The target is an ATP-binding protein from Pseudomonadota.

Target sequence: MNIQIADITLHIDESLDAENRARIETAIRAVDGVVSVHAQTDRPHLMIVGYNPEKTSSAAILEAATAQGIHAELIGL

Starting antibody Fv (heavy chain HC and light chain LC, each numbered sequentially; residues with no chain tag are the target's): VH: DVHLQESGPGLVKPSQSLSLTCYVTGYSITSEFAWTWIRQFPGNKLEWMGYIIDDGITNYNPSLKNRISITRDTSKNQFFLKLNSVTAEDTASYYCAAKYYPKRPSKRYWGQGTTLTVSS VL: QIVLTQSPAIMSASPGEKVTLTCSASSTVSSSYLYWYQQKPGSSPKLWIYSASNLASGVPARFSGSGSGTSYSLTISSLEAEDGASYFCHQTNSMPPTFGGGTKLEIK

All structures and outcomes here are computed predictions, and none has been tested by experiment.

Step 1. LC Pro97, in CDR-L3, rests against Leu77, the last residue of the target sequence. Suppose it is mutated, LC Pro97Ile. Would that be a predicted upgrade for binding?

Result: Yes, an upgrade, and this becomes the working design. LC Ile97 lies against Gly76. Leu77 leaves LC Thr92 for the framework residues HC Ile38 and HC Trp110, and HC Lys99 gains a salt bridge to Glu73. The mutation seems to help by reseating the target's tail between the chains.

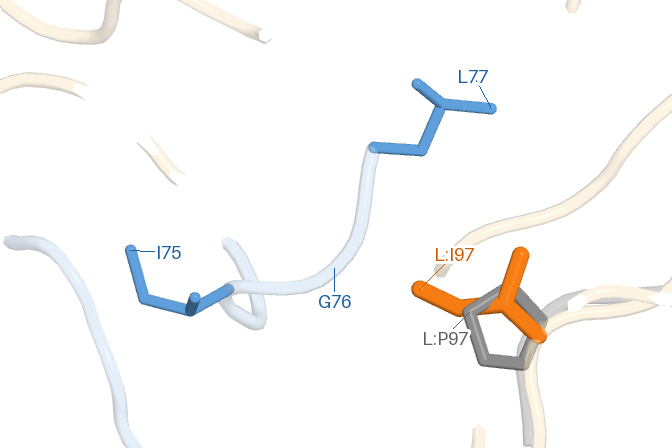
LC Pro97Ile beside Ile75, Gly76 and Leu77, with the old binder overlaid on the new pose (old side chain gray, new orange, target blue). Dashes in these pictures mark polar contacts in a single prediction; the text counts only contacts that most of the models share.

Step 2. In CDR-L3, LC Ser94 hydrogen-bonds to Ser58 and contacts Ala59, while LC Ile97 meets Gly76. Evaluate LC Ser94Thr/Ile97Pro: is the predicted binder better, worse or equivalent?

Result: Worse. LC Thr94 only grazes Ser58, the proline returns to Leu77, and the salt bridge from HC Lys99 to Glu73 disappears. Undoing step 1 probably contributes, though the threonine may too.

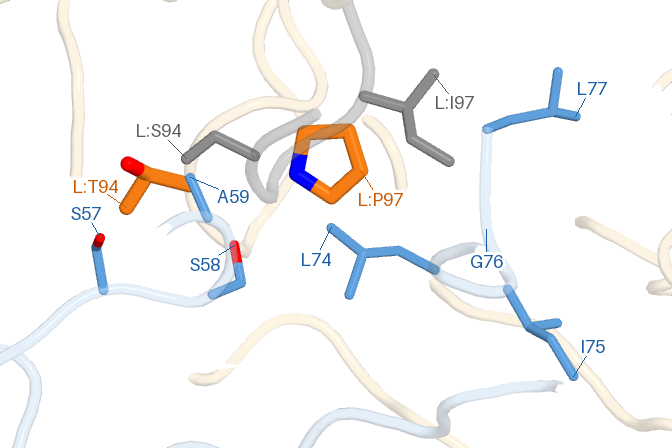
LC Ser94Thr/Ile97Pro near Ser58, Ala59, Gly76 and Leu77.

Step 3. HC Asp55, in CDR-H2, forms a salt bridge with Arg43. LC Tyr33, in CDR-L1, lies against Leu62, Ala72 and Glu73 and hydrogen-bonds to the Ala72 backbone. Does HC Asp55Gly/LC Tyr33Ile weaken or strengthen modelled binding?

Result: It weakens it. The glycine hardly reaches Arg43, and the isoleucine contacts Ala59 instead of the tyrosine's partners. Salt bridges to Glu73 and Asp13 also break. Both mutations remove polar contacts, so either could be responsible.

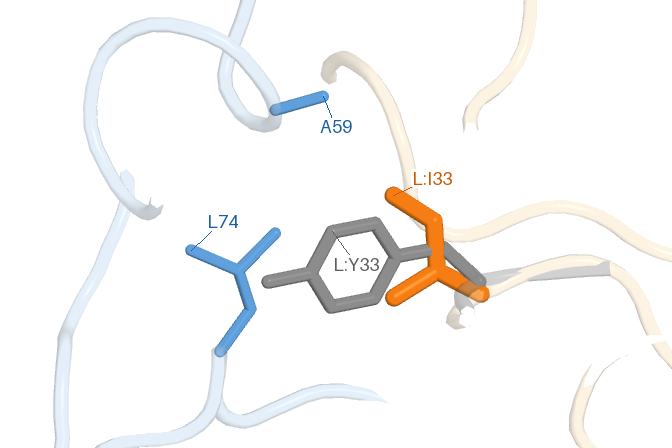
LC Tyr33Ile near Ala59 and Leu74, with the old binder overlaid on the new pose.

Step 4. HC Tyr101, in CDR-H3, covers His11 and Ile75, and LC Tyr33 spans Leu62, Ala72 and Glu73. True or false: HC Tyr101Asn/LC Tyr33Arg makes the antibody a weaker predicted binder.

Result: True, much weaker. No reliable pose emerges, so the new contacts are unknown. Trading both rings for polar side chains plausibly costs too much packing.

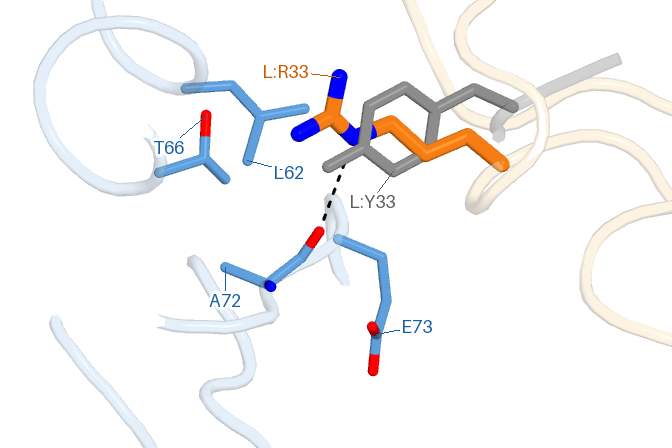
LC Tyr33Arg with Leu62, Thr66, Ala72 and Glu73.

Step 5. HC Ser31, in CDR-H1, has no consistent contact with the target, while HC Arg108, in CDR-H3, leans on Leu77. Would swapping in HC Ser31Gln/Arg108Trp be a predicted upgrade?

Result: No, a large downgrade. The glutamine finds no lasting partner, and the tryptophan just brushes Gly76. The pose shifts, parting Leu77 from HC Ile38 and breaking salt bridges to Glu73 and Asp13. Crowding of the tail by tryptophan is a possible cause, though not an isolated one.

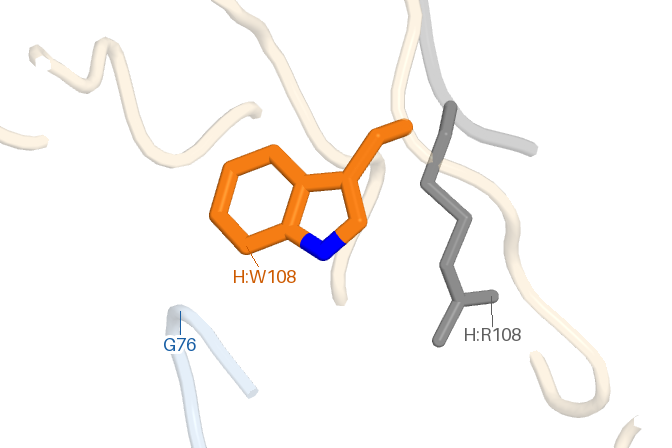
HC Arg108Trp near Gly76, with the old binder overlaid on the new pose.

Step 6. In CDR-L3, LC Asn93 lightly touches Ser58, Ala59, Leu62 and Leu74. LC Met95 contacts Ile8, Ser58 and Leu74, and its backbone hydrogen-bonds to Ser58. Evaluate LC Asn93Asp/Met95Pro: better, worse or equivalent in the prediction?

Result: Far worse, and the complex cannot be modelled with confidence. Proline lacks a backbone NH and may distort the loop, while aspartate brings a charge close to leucines.

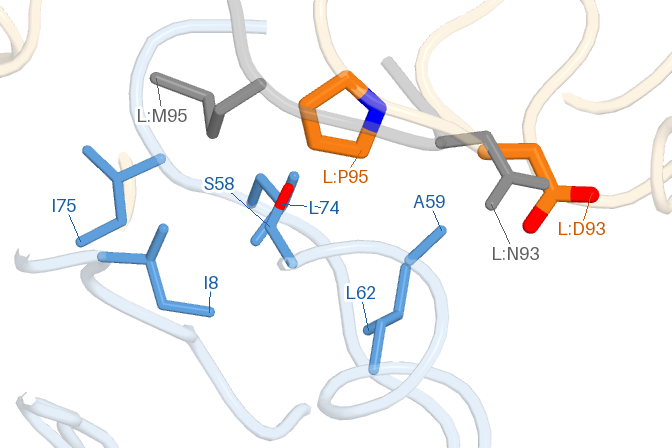
LC Asn93Asp/Met95Pro with Ile8, Ser58, Ala59, Leu62 and Leu74.

Step 7. LC Met95 still reaches Ile8, Ser58 and Leu74, and LC Ile97 sits against Gly76. Is LC Met95Gly/Ile97Pro expected to weaken or strengthen binding?

Result: To weaken it greatly. The glycine merely skims Tyr51 and Ser58. With proline back, Leu77 returns to its starting neighbours and Glu73 loses HC Lys99. The drop exceeds that of step 2, which also restores proline, suggesting that the missing side chain at LC position 95 matters.

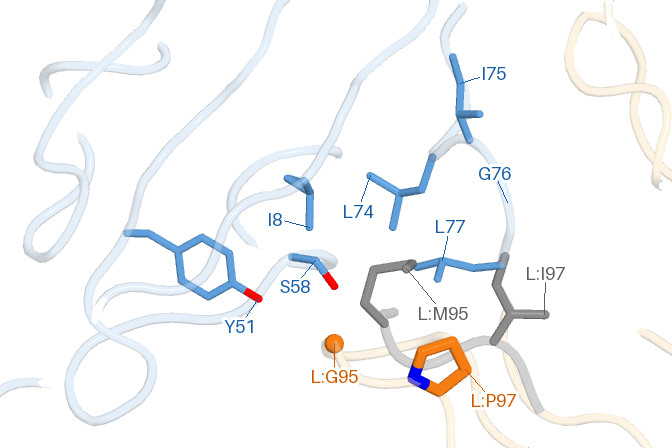
LC Met95Gly/Ile97Pro near Ile8, Tyr51, Ser58, Gly76 and Leu77.

Step 8. LC Tyr33 reaches from Leu62, in a helix, to Ala72 and Glu73, in a strand. True or false: LC Tyr33Ser alone lowers predicted binding.

Result: True, by a wide margin. Serine makes no stable contact with the target, and small gains at His11 and Leu77 do not compensate. This single mutation shows that a hydroxyl is not enough: the ring probably supplies both packing and the reach to the Ala72 backbone.

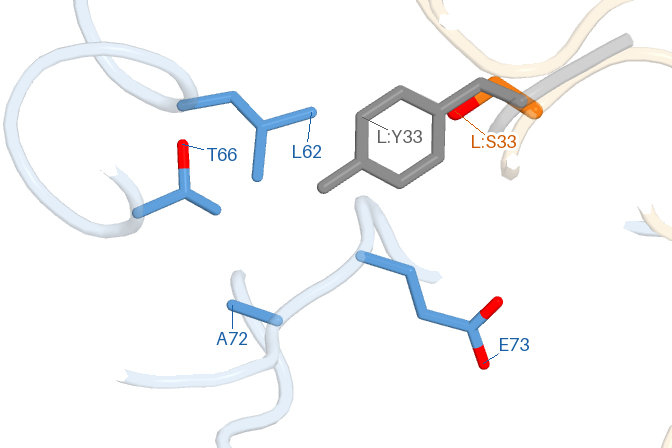
LC Tyr33Ser with Leu62, Thr66, Ala72 and Glu73.

Step 9. HC Ala34, in CDR-H1, grazes Ile75 and Gly76, and LC Thr92, in CDR-L3, grazes Leu62, Leu74 and Leu77. Suppose both are enlarged, HC Ala34Tyr/LC Thr92Trp. Would that upgrade modelled binding?

Result: No, it is a steep downgrade, leaving no trustworthy pose. Both small residues already border the target's tail, so there may be no room for one or both rings.

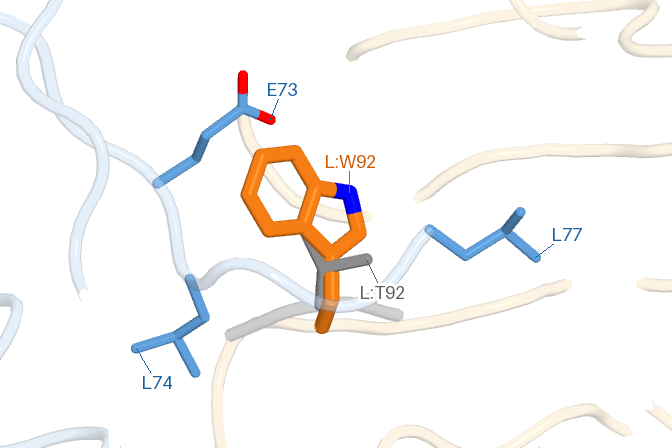
LC Thr92Trp near Glu73, Leu74 and Leu77, with the variant overlaid on the earlier design's pose.

Step 10. HC Asp55 pairs with Arg43, and LC His90, in CDR-L3, only just reaches Leu77. Evaluate HC Asp55Tyr/LC His90Tyr: a better, worse or equivalent predicted binder?

Result: Better, and both mutations join the working design. HC Tyr55 lies against Gln40 and Arg43 and hydrogen-bonds to Asp42. LC Tyr90 presses on Leu77 and hydrogen-bonds to its backbone, which HC Arg108 now does too. Each tyrosine combines packing with a polar contact, apparently outweighing the lost salt bridge, but their shares cannot be separated.

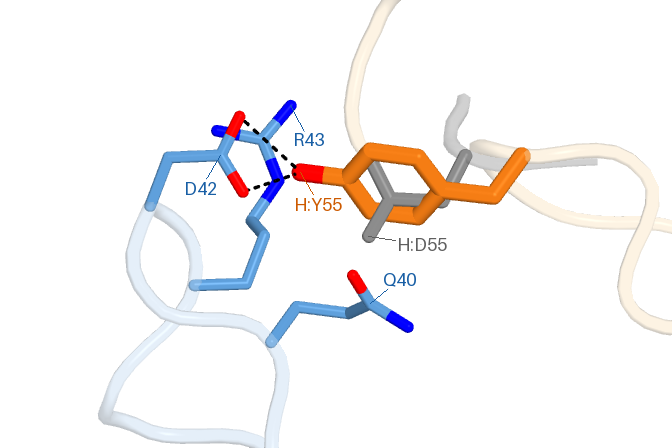
HC Asp55Tyr with Gln40, Asp42 and Arg43.

Step 11. HC Asp54, in CDR-H2, also forms a salt bridge with Arg43, while LC Ser94 bonds to Ser58 and touches Ala59. Does HC Asp54Trp/LC Ser94Trp weaken or strengthen predicted binding?

Result: It strengthens it, and the working design takes both. HC Trp54 covers Leu46 and Ile75, and LC Trp94 covers Ser57 and Ala59. HC Tyr101 gains a hydrogen bond to the Gly76 backbone, while HC Tyr51 loses one to Ile75. Burying more surface seems to repay the polar contacts given up.

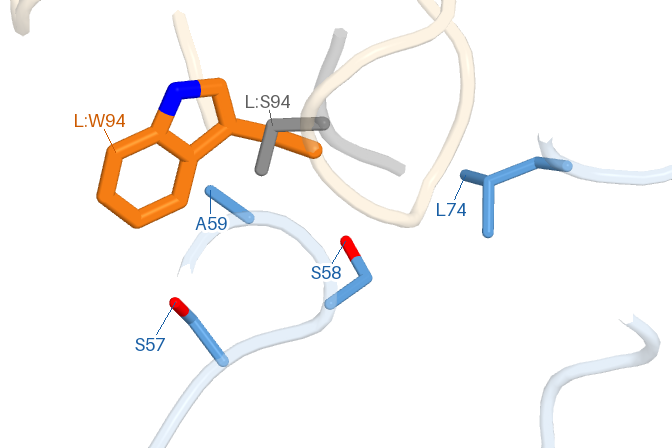
LC Ser94Trp with Ser57, Ser58, Ala59 and Leu74.

Step 12. HC Tyr101 now contacts His11, Glu73 and Ile75 and bonds to the Gly76 backbone. LC Asn93 hydrogen-bonds through its own backbone to Ser58 and Ala59. True or false: HC Tyr101Thr/LC Asn93Ser weakens modelled binding.

Result: True, severely. The serine preserves both backbone bonds. The threonine keeps His11 and Ile75 but loses Glu73 and Gly76, and the HC Lys99 salt bridge breaks. That makes the lost tyrosine the likelier cause, although it is not tested alone.

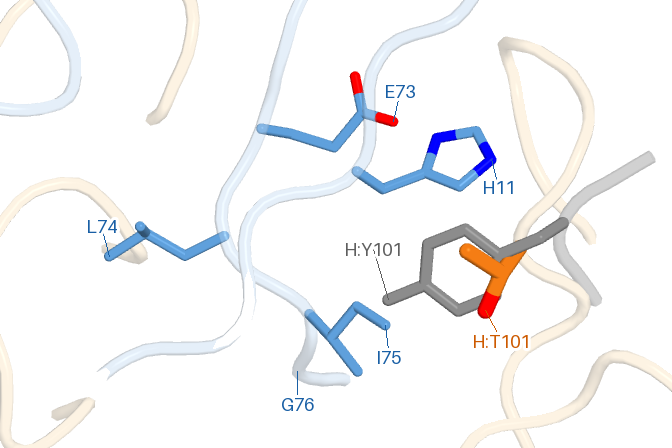
HC Tyr101Thr with His11, Glu73, Ile75 and Gly76.

Step 13. HC Lys99, in CDR-H3, pairs with Glu73 and lies against Leu77. Would swapping in HC Lys99Ser be a predicted upgrade?

Result: No, a major downgrade, with no dependable pose. Serine is short and uncharged, so it presumably replaces neither the salt bridge nor the packing.

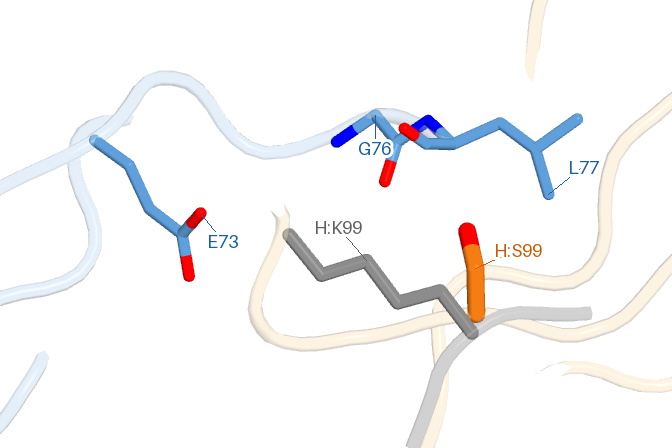
HC Lys99Ser near Glu73, Gly76 and Leu77, with the variant overlaid on the earlier design's pose.

Step 14. LC Tyr33 contacts Leu62, Glu73 and the Ala72 backbone, while LC Tyr90 both packs against Leu77 and bonds to it. Evaluate LC Tyr33Ala/Tyr90Arg: is predicted binding better, worse or equivalent?

Result: Much worse. The alanine loses hold of the target, and the arginine keeps the hydrogen bond to Leu77 without the packing. Given step 8, shrinking LC Tyr33 could explain the drop by itself, so the arginine's effect is uncertain.

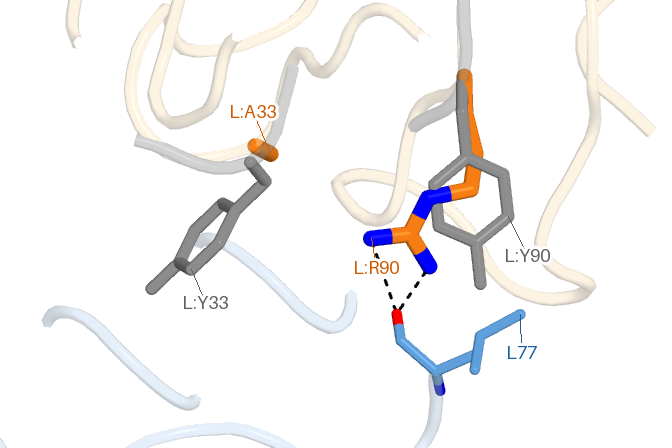
LC Tyr33Ala/Tyr90Arg with Leu77, the old binder overlaid on the new pose.

Step 15. HC Lys99 still links Glu73 and Leu77. Is HC Lys99Pro expected to weaken or strengthen binding?

Result: To weaken it sharply, again leaving the pose unresolved. Proline may strain the loop, but since serine also fails, the shared loss of a long, positive side chain is the simpler explanation.

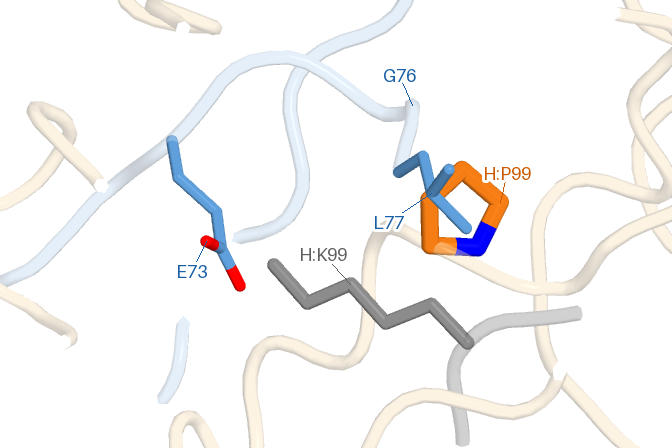
HC Lys99Pro near Glu73, Gly76 and Leu77, with the variant overlaid on the earlier design's pose.

Step 16. LC Asn93 holds Ser58 and Ala59 through its backbone. LC Met95 contacts Ile8 and Leu74 and also makes a backbone bond to Ser58. True or false: LC Asn93Tyr/Met95Tyr makes the antibody a weaker predicted binder.

Result: False, it becomes stronger, and both mutations enter the working design. The backbone bonds all survive. LC Tyr93 adds packing on Ala59 and Glu63 and a hydrogen bond to Glu63, while LC Tyr95 keeps Ile8 but gives up Leu74. The wider grip on the helix probably helps, though neither mutation is isolated.

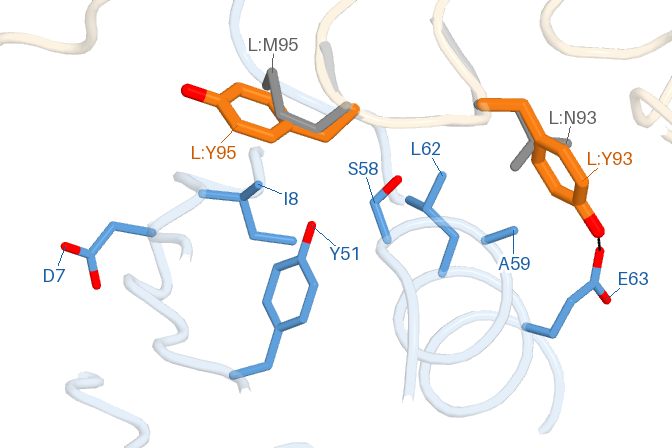
LC Asn93Tyr/Met95Tyr with Ile8, Ser58, Ala59 and Glu63.

Step 17. HC Arg104, in CDR-H3, forms salt bridges with Asp13 and Glu73, and LC Ile97 now only brushes Leu74, Gly76 and Leu77. Suppose HC Arg104Asn/LC Ile97Val is swapped in. Would that be a predicted upgrade?

Result: No, more of a wash, so the working design stands. The asparagine hydrogen-bonds to Asp13, and the valine grazes Leu74. The arginine's salt bridges appear dispensable, perhaps because HC Lys99 already pairs with Glu73, unless the two mutations offset each other.

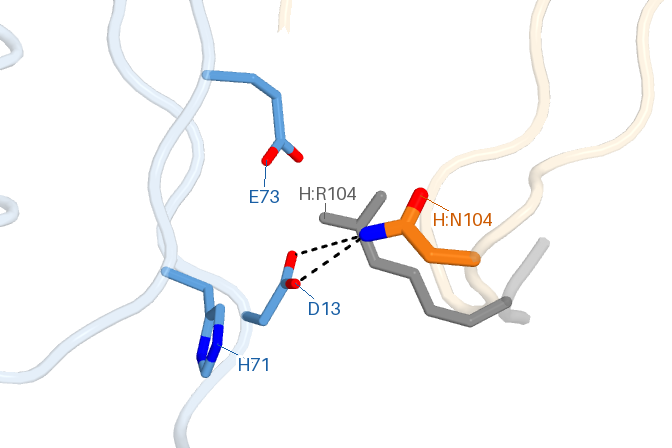
HC Arg104Asn with Asp13, His71 and Glu73.

The best design is the one from step 16, carrying HC Asp54Trp/Asp55Tyr and LC His90Tyr/Asn93Tyr/Ser94Trp/Met95Tyr/Pro97Ile. It has a confidently modelled interface and is predicted to bind far better than the starting antibody.

Final sequence: VH: DVHLQESGPGLVKPSQSLSLTCYVTGYSITSEFAWTWIRQFPGNKLEWMGYIIWYGITNYNPSLKNRISITRDTSKNQFFLKLNSVTAEDTASYYCAAKYYPKRPSKRYWGQGTTLTVSS VL: QIVLTQSPAIMSASPGEKVTLTCSASSTVSSSYLYWYQQKPGSSPKLWIYSASNLASGVPARFSGSGSGTSYSLTISSLEAEDGASYFCYQTYWYPITFGGGTKLEIK

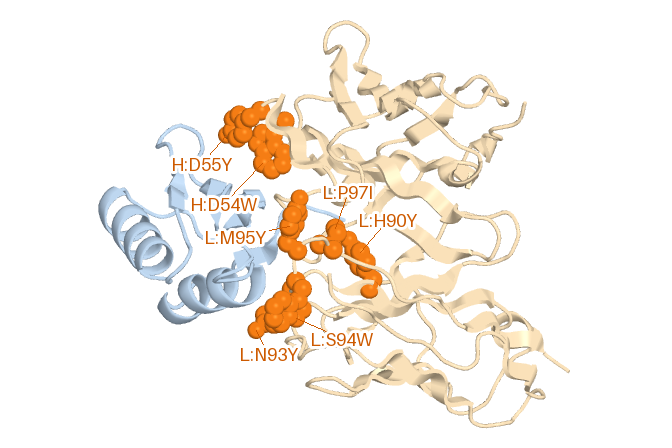
The whole final complex, with the target pale blue, the binder pale orange and side chains that differ from the start as orange spheres.

The predictions favor a binder that encloses the target's tail and holds the strand leading into it. Leu77 sits among HC Ile38, Ala97, Lys99, Arg108 and Trp110 and LC Tyr90, with isoleucine preferred to proline nearby at LC position 97. The clearest needs are a long, positive side chain at HC position 99, facing Glu73, and a tyrosine at LC position 33, reaching Leu62 and the Ala72 backbone. HC Tyr101, across His11, Glu73 and Ile75, also looks important.

Around this core, the predictions favor aromatic residues, each tested as part of a pair: at HC positions 54 and 55 against Leu46 and the Arg43 loop, and at LC positions 93 to 95 against Ile8 and the stretch from Ser57 to Glu63. Salt bridges to Arg43 and Asp13 seem replaceable.

The changes to avoid are shrinking HC Lys99 or LC Tyr33 and, on evidence from paired mutations only, shrinking HC Tyr101, putting glycine or proline at LC position 95, or crowding the tail with large rings at HC positions 34 and 108 or LC position 92.